Engineer: The surface our minibinder covers spans several strands and neighbouring helices of a PqqD family protein from Dorea.

Target: MKRSKSYVLRSLGDEWFLIPRGEKAEEIKGVLNLSETAAFIYNHIEETEDAEALENLLEREYHVTDEEKKGMRADIQEVLQFFYDYGMIEEMR

Starting binder: GPTMTFEEMAEYLAKHGRTDSGKLFANRKLYPLPVDDPSDEDLLEVVRRMRRERGLPEFDTLEEAREYAARKAREAAAQ

Backbone model:
Amino acid sequence: MKRSKSYVLRSLGDEWFLIPRGEKAEEIKGVLNLSETAAFIYNHIEETEDAEALENLLEREYHVTDEEKKGMRADIQEVLQFFYDYGMIEEMR
Amino acid sequence: GPTMTFEEMAEYLAKHGRTDSGKLFANRKLYPLPVDDPSDEDLLEVVRRMRRERGLPEFDTLEEAREYAARKAREAAAQ
Repeated sequence: MKRSKSYVLRSLGDEWFLIPRGEKAEEIKGVLNLSETAAFIYNHIEETEDAEALENLLEREYHVTDEEKKGMRADIQEVLQFFYDYGMIEEMR
Repeated sequence: GPTMTFEEMAEYLAKHGRTDSGKLFANRKLYPLPVDDPSDEDLLEVVRRMRRERGLPEFDTLEEAREYAARKAREAAAQ
């Protein structure tokens, strides 16, 4: 999976933003605030192979409750699909 | 891939606003910022708006925002 060159992830304070560039900036004219965990996924997308690898990485970085673990992989897949559908990542696996 | 205006993305987020994963993966909100390649000062104004909406103290300067981020990172590492 590969991050699109049409966006850049930036932070300020404790907030994360996905910021469109170039032609996308003309189309969107805004910045997308991401949750901390969605930003984490975006930051690690090129160094992980799939949703299972991302799940393992999240569990090491965050305290994930047993209830949160239910459906976690499906939730990661949904976030990846959202990023793909809207051109924020390329080469979905 | 999809072409999307601010209004189209905002409409999508309003209908689908969060993943069913709950709090871990919720997308938050699209904020208007009609500036290509925004500066940190441009982002500071967005962050100030976000904190007002949430009833939180606003950062007056970039330095305050950066110090806050550094403190949060230190606290997270200490857990």

Analyst: The structures and binding changes here are all predictions, not measurements. Each trial mutates the baseline, the best binder so far, and only improvements carry forward.

Engineer: Take glycine 22 to serine, in a loop without steady target contact, plus valine 47 to isoleucine, in helix 2 against target Leu12 and Phe17. Would the binder lose grip?

Analyst: No, its predicted grip stays about the same. Ser22 grazes target Glu68 and Asp75, while Ile47 adds target Glu15, apparently to little effect.

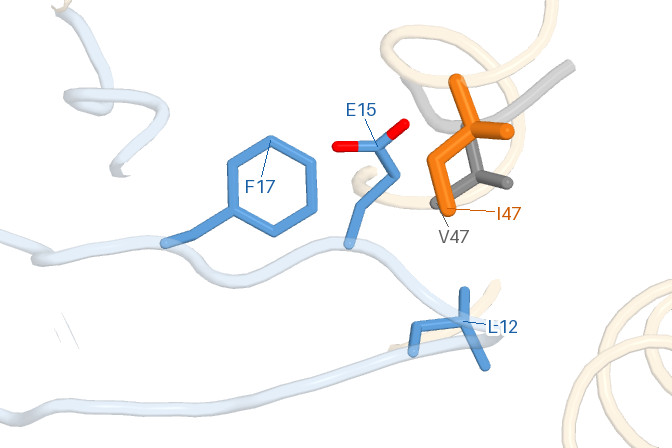
Valine 47 to isoleucine, with the old side chain gray, the new one orange, and target Leu12, Glu15 and Phe17 blue. Throughout, dashed lines are the polar contacts of just the one model drawn; the text follows the consensus of the predictions, so the two can differ.

Engineer: Binder His16, in helix 1, has no steady partner; Arg28, in a loop, touches target Leu34. True or false: histidine 16 to arginine with arginine 28 to methionine would favor binding.

Analyst: True, as modelled, and both enter the baseline. Arg16 forms a salt bridge with target Glu78, and Met28 lies against target Leu34, Ser35 and Phe82. Charge pairing, nonpolar packing or both could be responsible.

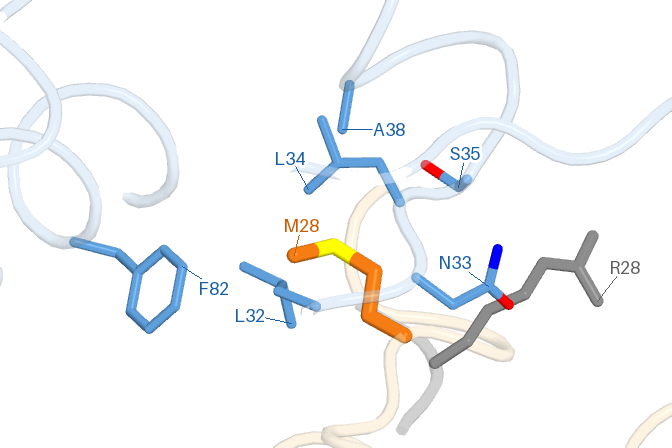
Arginine 28 to methionine, with target Leu34, Ser35, Ala38 and Phe82.

Engineer: How would you categorise phenylalanine 25 to glutamine? The ring extends from a loop onto target Glu78, Val79 and Phe82.

Analyst: Affinity-neutral in the prediction. Gln25 makes backbone hydrogen bonds with target Ser35 and Thr37, which may offset the lost packing.

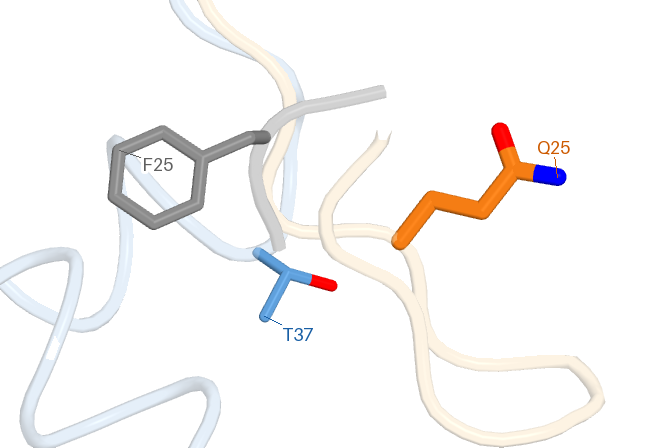
Phenylalanine 25 to glutamine near target Thr37, with the old binder laid onto the new pose.

Engineer: Binder Lys29, in the strand, pairs backbones with target Asn33. Binder Leu33, in a loop, does so with target Lys29 and touches target Val31. Could lysine 29 to methionine plus leucine 33 to threonine boost affinity?

Analyst: No, predicted binding falls. Both backbone bonds survive and Thr33 adds target Gly30, so the local contacts don't explain it.

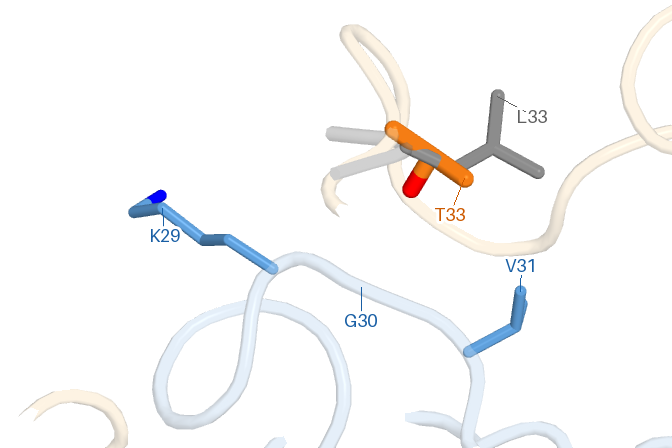
Leucine 33 to threonine, with target Lys29, Gly30 and Val31.

Engineer: In helix 2, binder Leu44 rests on target Leu12. Would leucine 44 to alanine loosen the grip?

Analyst: Yes, the predicted grip loosens greatly. Ala44 hardly reaches that leucine, and binder Ala65 loses it too, suggesting that Leu44 supports the surrounding packing.

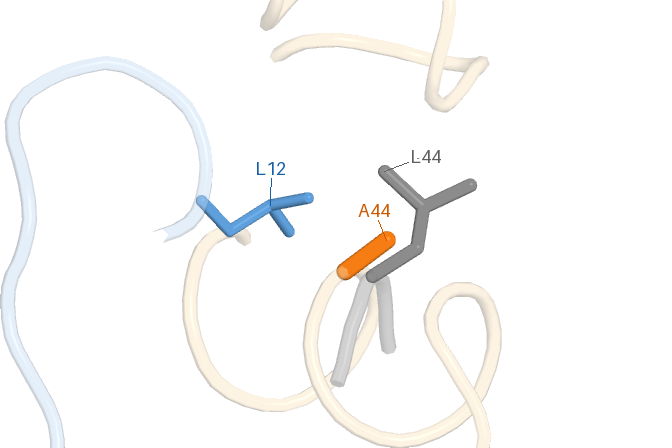
Leucine 44 to alanine, with target Leu12.

Engineer: Its neighbour Leu43 meets target Arg10, Phe17 and Ile19. True or false: leucine 43 to phenylalanine would favor binding.

Analyst: False; it is predicted to disfavor binding. Phe43 keeps those partners and adds target Ser11 and Leu12, but the rigid ring may fit less well.

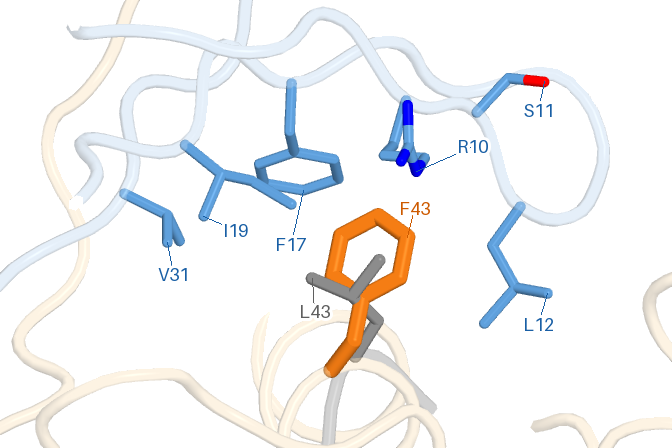
Leucine 43 to phenylalanine, with target Arg10, Leu12, Phe17 and Ile19.

Engineer: Categorise arginine 66 to phenylalanine, where helix 3 just brushes target Leu12.

Analyst: Affinity-neutral, as computed. Phe66 settles against that leucine while binder Ala65 loses it, perhaps an even trade.

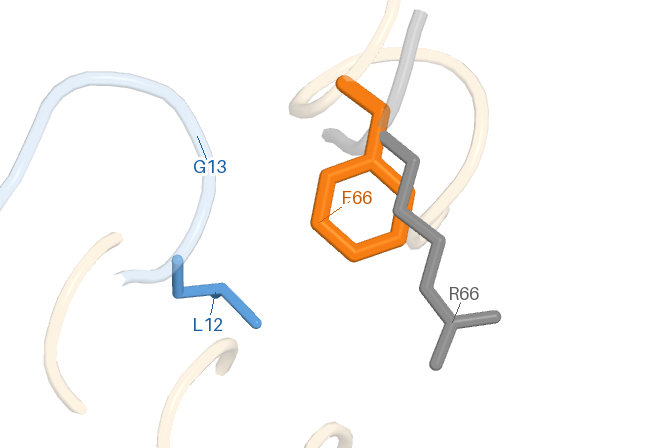
Arginine 66 to phenylalanine, with target Leu12 and Gly13.

Engineer: Could leucine 43 to alanine, shrinking the side chain against target Arg10, Phe17 and Ile19, boost affinity?

Analyst: No, binding is expected to weaken. Ala43 only skims target Leu12 and Ile19. With phenylalanine also worse, the site seems to prefer leucine's size and shape.

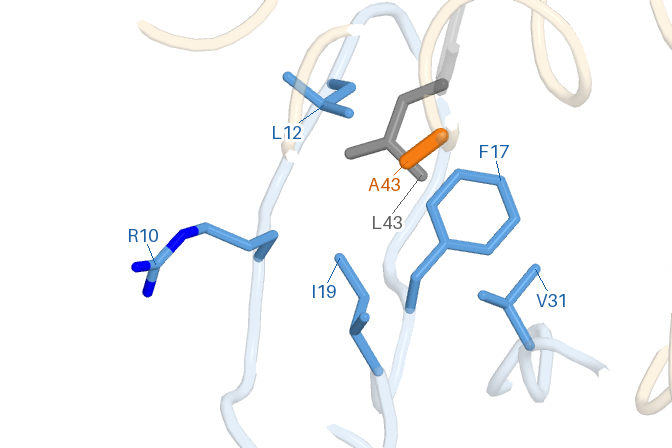
Leucine 43 to alanine, with target Arg10, Leu12, Phe17 and Ile19.

Engineer: Binder Thr5, in helix 1, scarcely reaches target Glu27. Would threonine 5 to isoleucine cost grip?

Analyst: No, the predicted grip tightens, and Ile5 joins the baseline. It presses against target Glu27 and Tyr86, while binder Met4 leaves that tyrosine. The larger nonpolar side chain probably covers this patch better.

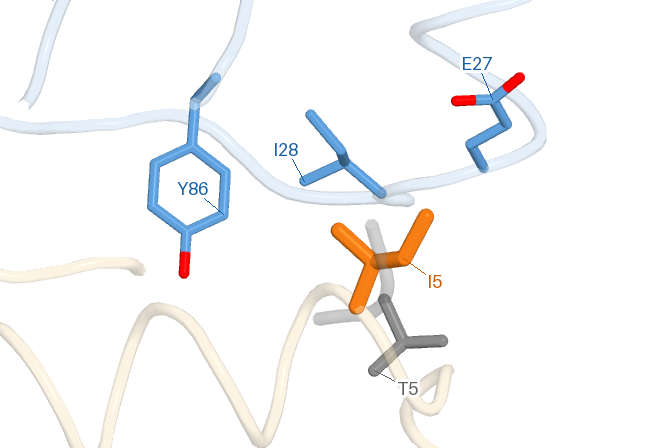
Threonine 5 to isoleucine, with target Glu27, Ile28 and Tyr86.

Engineer: True or false: proline 34 to glycine, in a loop against target Lys29, would favor binding.

Analyst: False; modelled binding is essentially unaffected. Gly34 nearly loses that contact, but a new backbone bond between binder Leu33 and target Gly30 may compensate.

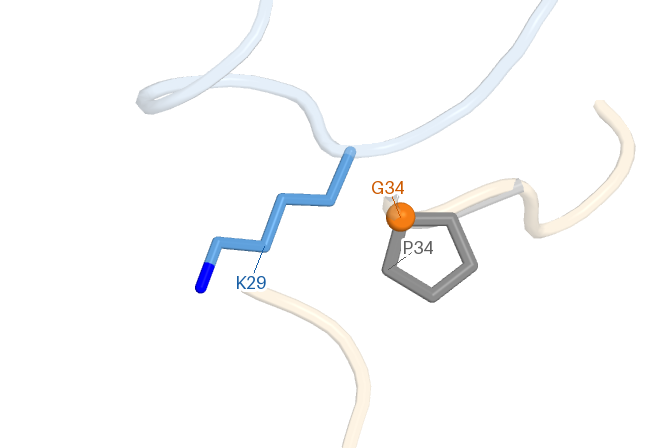
Proline 34 to glycine, with target Lys29.

Engineer: Categorise tyrosine 12 to phenylalanine, in helix 1 against target Phe82, together with glycine 22 to serine, where there is no steady contact.

Analyst: Predicted to be affinity-neutral. Phe12 keeps the ring contact, suggesting the hydroxyl is dispensable, and Ser22 only grazes target Asp75.

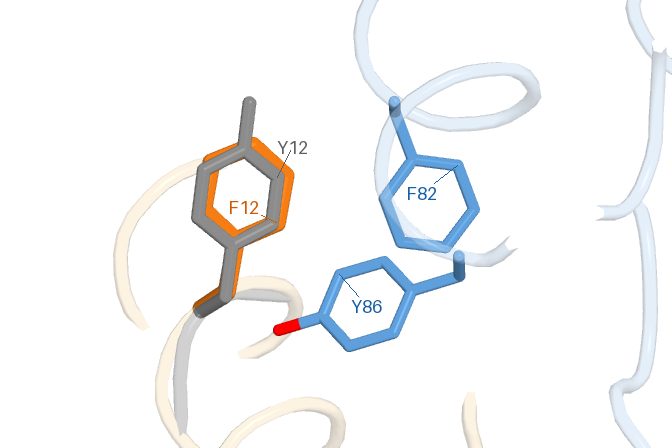
Tyrosine 12 to phenylalanine, with target Phe82 and Tyr86.

Engineer: Binder Leu13, in helix 1, also touches target Phe82; binder Lys23, in a loop, has no steady partner. Could leucine 13 to phenylalanine plus lysine 23 to phenylalanine strengthen binding?

Analyst: No, computed binding drops. Phe13 adds target Leu32, and Phe23 meets target Thr37 and Glu68. Contacts elsewhere with target Ile28 and Lys29 are lost, so either ring may disturb the fit.

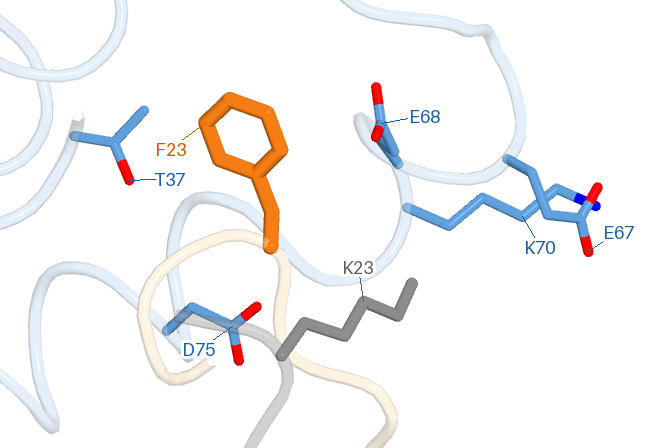
Lysine 23 to phenylalanine, with target Thr37, Glu68 and Asp75.

Engineer: Would valine 47 to isoleucine alone, over target Leu12 and Phe17, loosen the grip?

Analyst: No, the modelled grip holds level. Ile47 again adds target Glu15 while binder Leu44 loses target Leu12, possibly cancelling any gain.

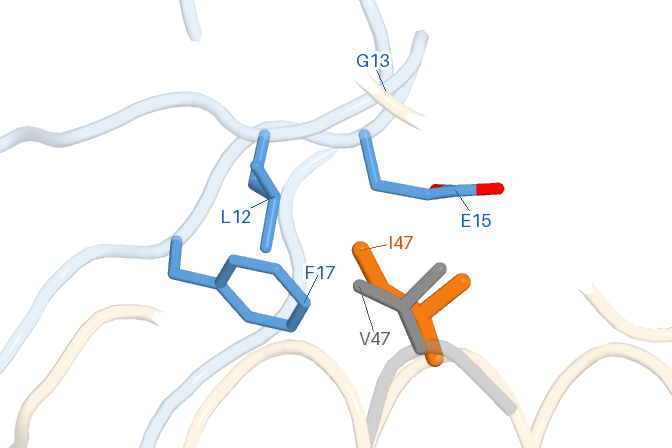
Valine 47 to isoleucine, with target Leu12, Gly13, Glu15 and Phe17.

Engineer: Binder Phe6, in helix 1, covers target Ile28 and Gly30, while binder Gly22 remains unengaged. True or false: phenylalanine 6 to tyrosine with glycine 22 to serine would favor binding.

Analyst: False; predicted binding hardly moves. Tyr6 keeps both partners. Ser22 hydrogen-bonds to target Asp75, which may merely replace a bond to water.

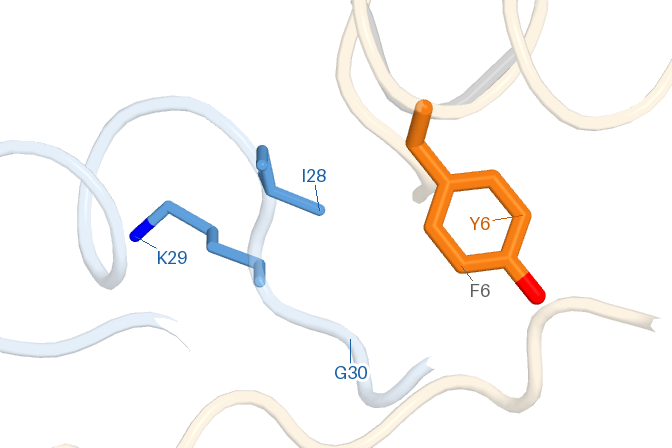
Phenylalanine 6 to tyrosine, with target Ile28, Lys29 and Gly30.

Engineer: In helix 2, Leu43 now touches target Arg10, Leu12, Phe17 and Ile19. Binder Arg54 salt-bridges target Glu15 and hydrogen-bonds to target Asn33. Categorise leucine 43 to proline with arginine 54 to tyrosine.

Analyst: Strongly affinity-reducing, by prediction. The binder shifts, Pro43 meets target Val8, Ile19 and Arg21, and Tyr54 finds no steady partner. Helix distortion by proline and the lost salt bridge are both plausible causes; this trial cannot separate them.

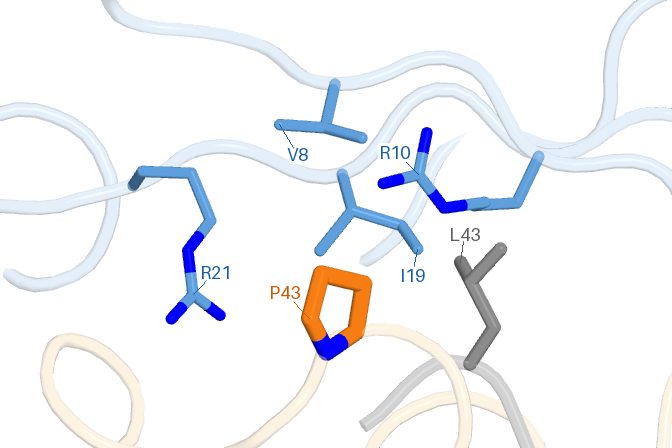
Leucine 43 to proline near target Val8, Arg10, Ile19 and Arg21, with the old binder laid onto the new pose.

Engineer: Could leucine 13 to tyrosine, against target Phe82, plus lysine 29 to arginine, backbone-paired with target Asn33, boost affinity?

Analyst: No, predicted binding falls sharply. Both contacts persist, though binder Thr3 loses target Glu27 and binder Met9 loses target Met88. A ring at position 13 might unsettle helix 1, but neither mutation is isolated.

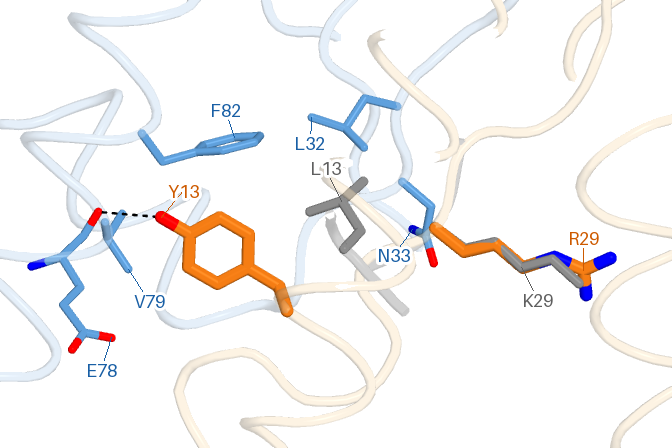
Lysine 29 to arginine and leucine 13 to tyrosine, with target Leu32, Asn33 and Phe82.

Engineer: In the binder's loops, Phe25 touches target Glu78, Val79 and Phe82, while Pro34 touches target Lys29. Would phenylalanine 25 to tryptophan plus proline 34 to tryptophan cost grip?

Analyst: No, the expected grip is about the same. Each tryptophan keeps its predecessor's partners, so both sites seem to accept bulk without rewarding it.

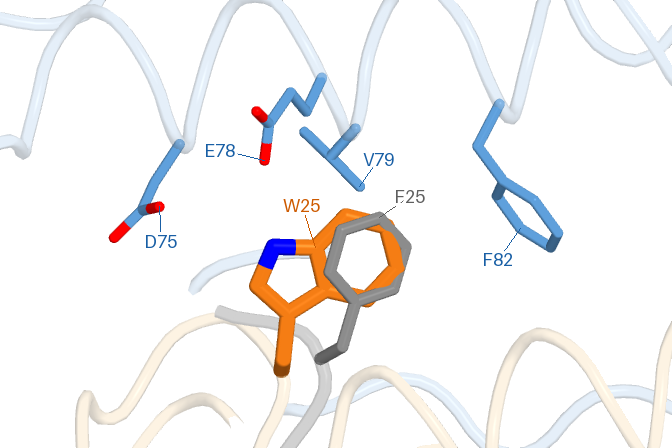
Phenylalanine 25 to tryptophan, with target Asp75, Glu78, Val79 and Phe82.

Engineer: Which design is best overall?

Analyst: The one with histidine 16 to arginine, arginine 28 to methionine and threonine 5 to isoleucine. It is predicted to bind far better than the start, with a confidently modelled interface.

Final binder: GPTMIFEEMAEYLAKRGRTDSGKLFANMKLYPLPVDDPSDEDLLEVVRRMRRERGLPEFDTLEEAREYAARKAREAAAQ

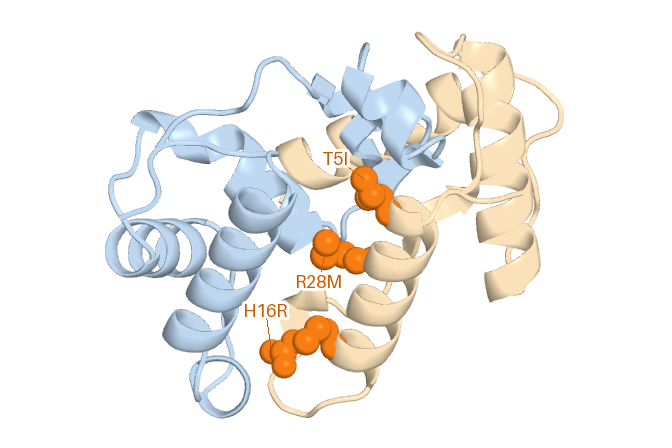
The final complex, with the target pale blue, the binder pale orange and the mutated side chains as orange spheres.

Engineer: What does this target want from a binder?

Analyst: The predictions favor nonpolar cover on two patches. Around target Phe82 and Tyr86, that means binder Ile5, Leu13, an aromatic ring at position 12, and Met28 together with Arg16, which pairs with target Glu78. Around target Leu12, Phe17 and Ile19, it means binder leucines at 43 and 44, with valine or isoleucine at 47. Binder Asp40 and Arg54 flank that patch with salt bridges to target Arg10 and Glu15, and the binder's strand pairs backbones with target Val31 and Asn33.

On the binder, the predictions disfavor alanine at 43 or 44 and phenylalanine at 43. They also disfavor the tested pairs containing a ring at 13, proline at 43 or a replacement at 29, though the individual blame is unresolved. Positions 22, 25, 34 and 66 tolerate the changes tried, but extra contacts there bring no predicted gain.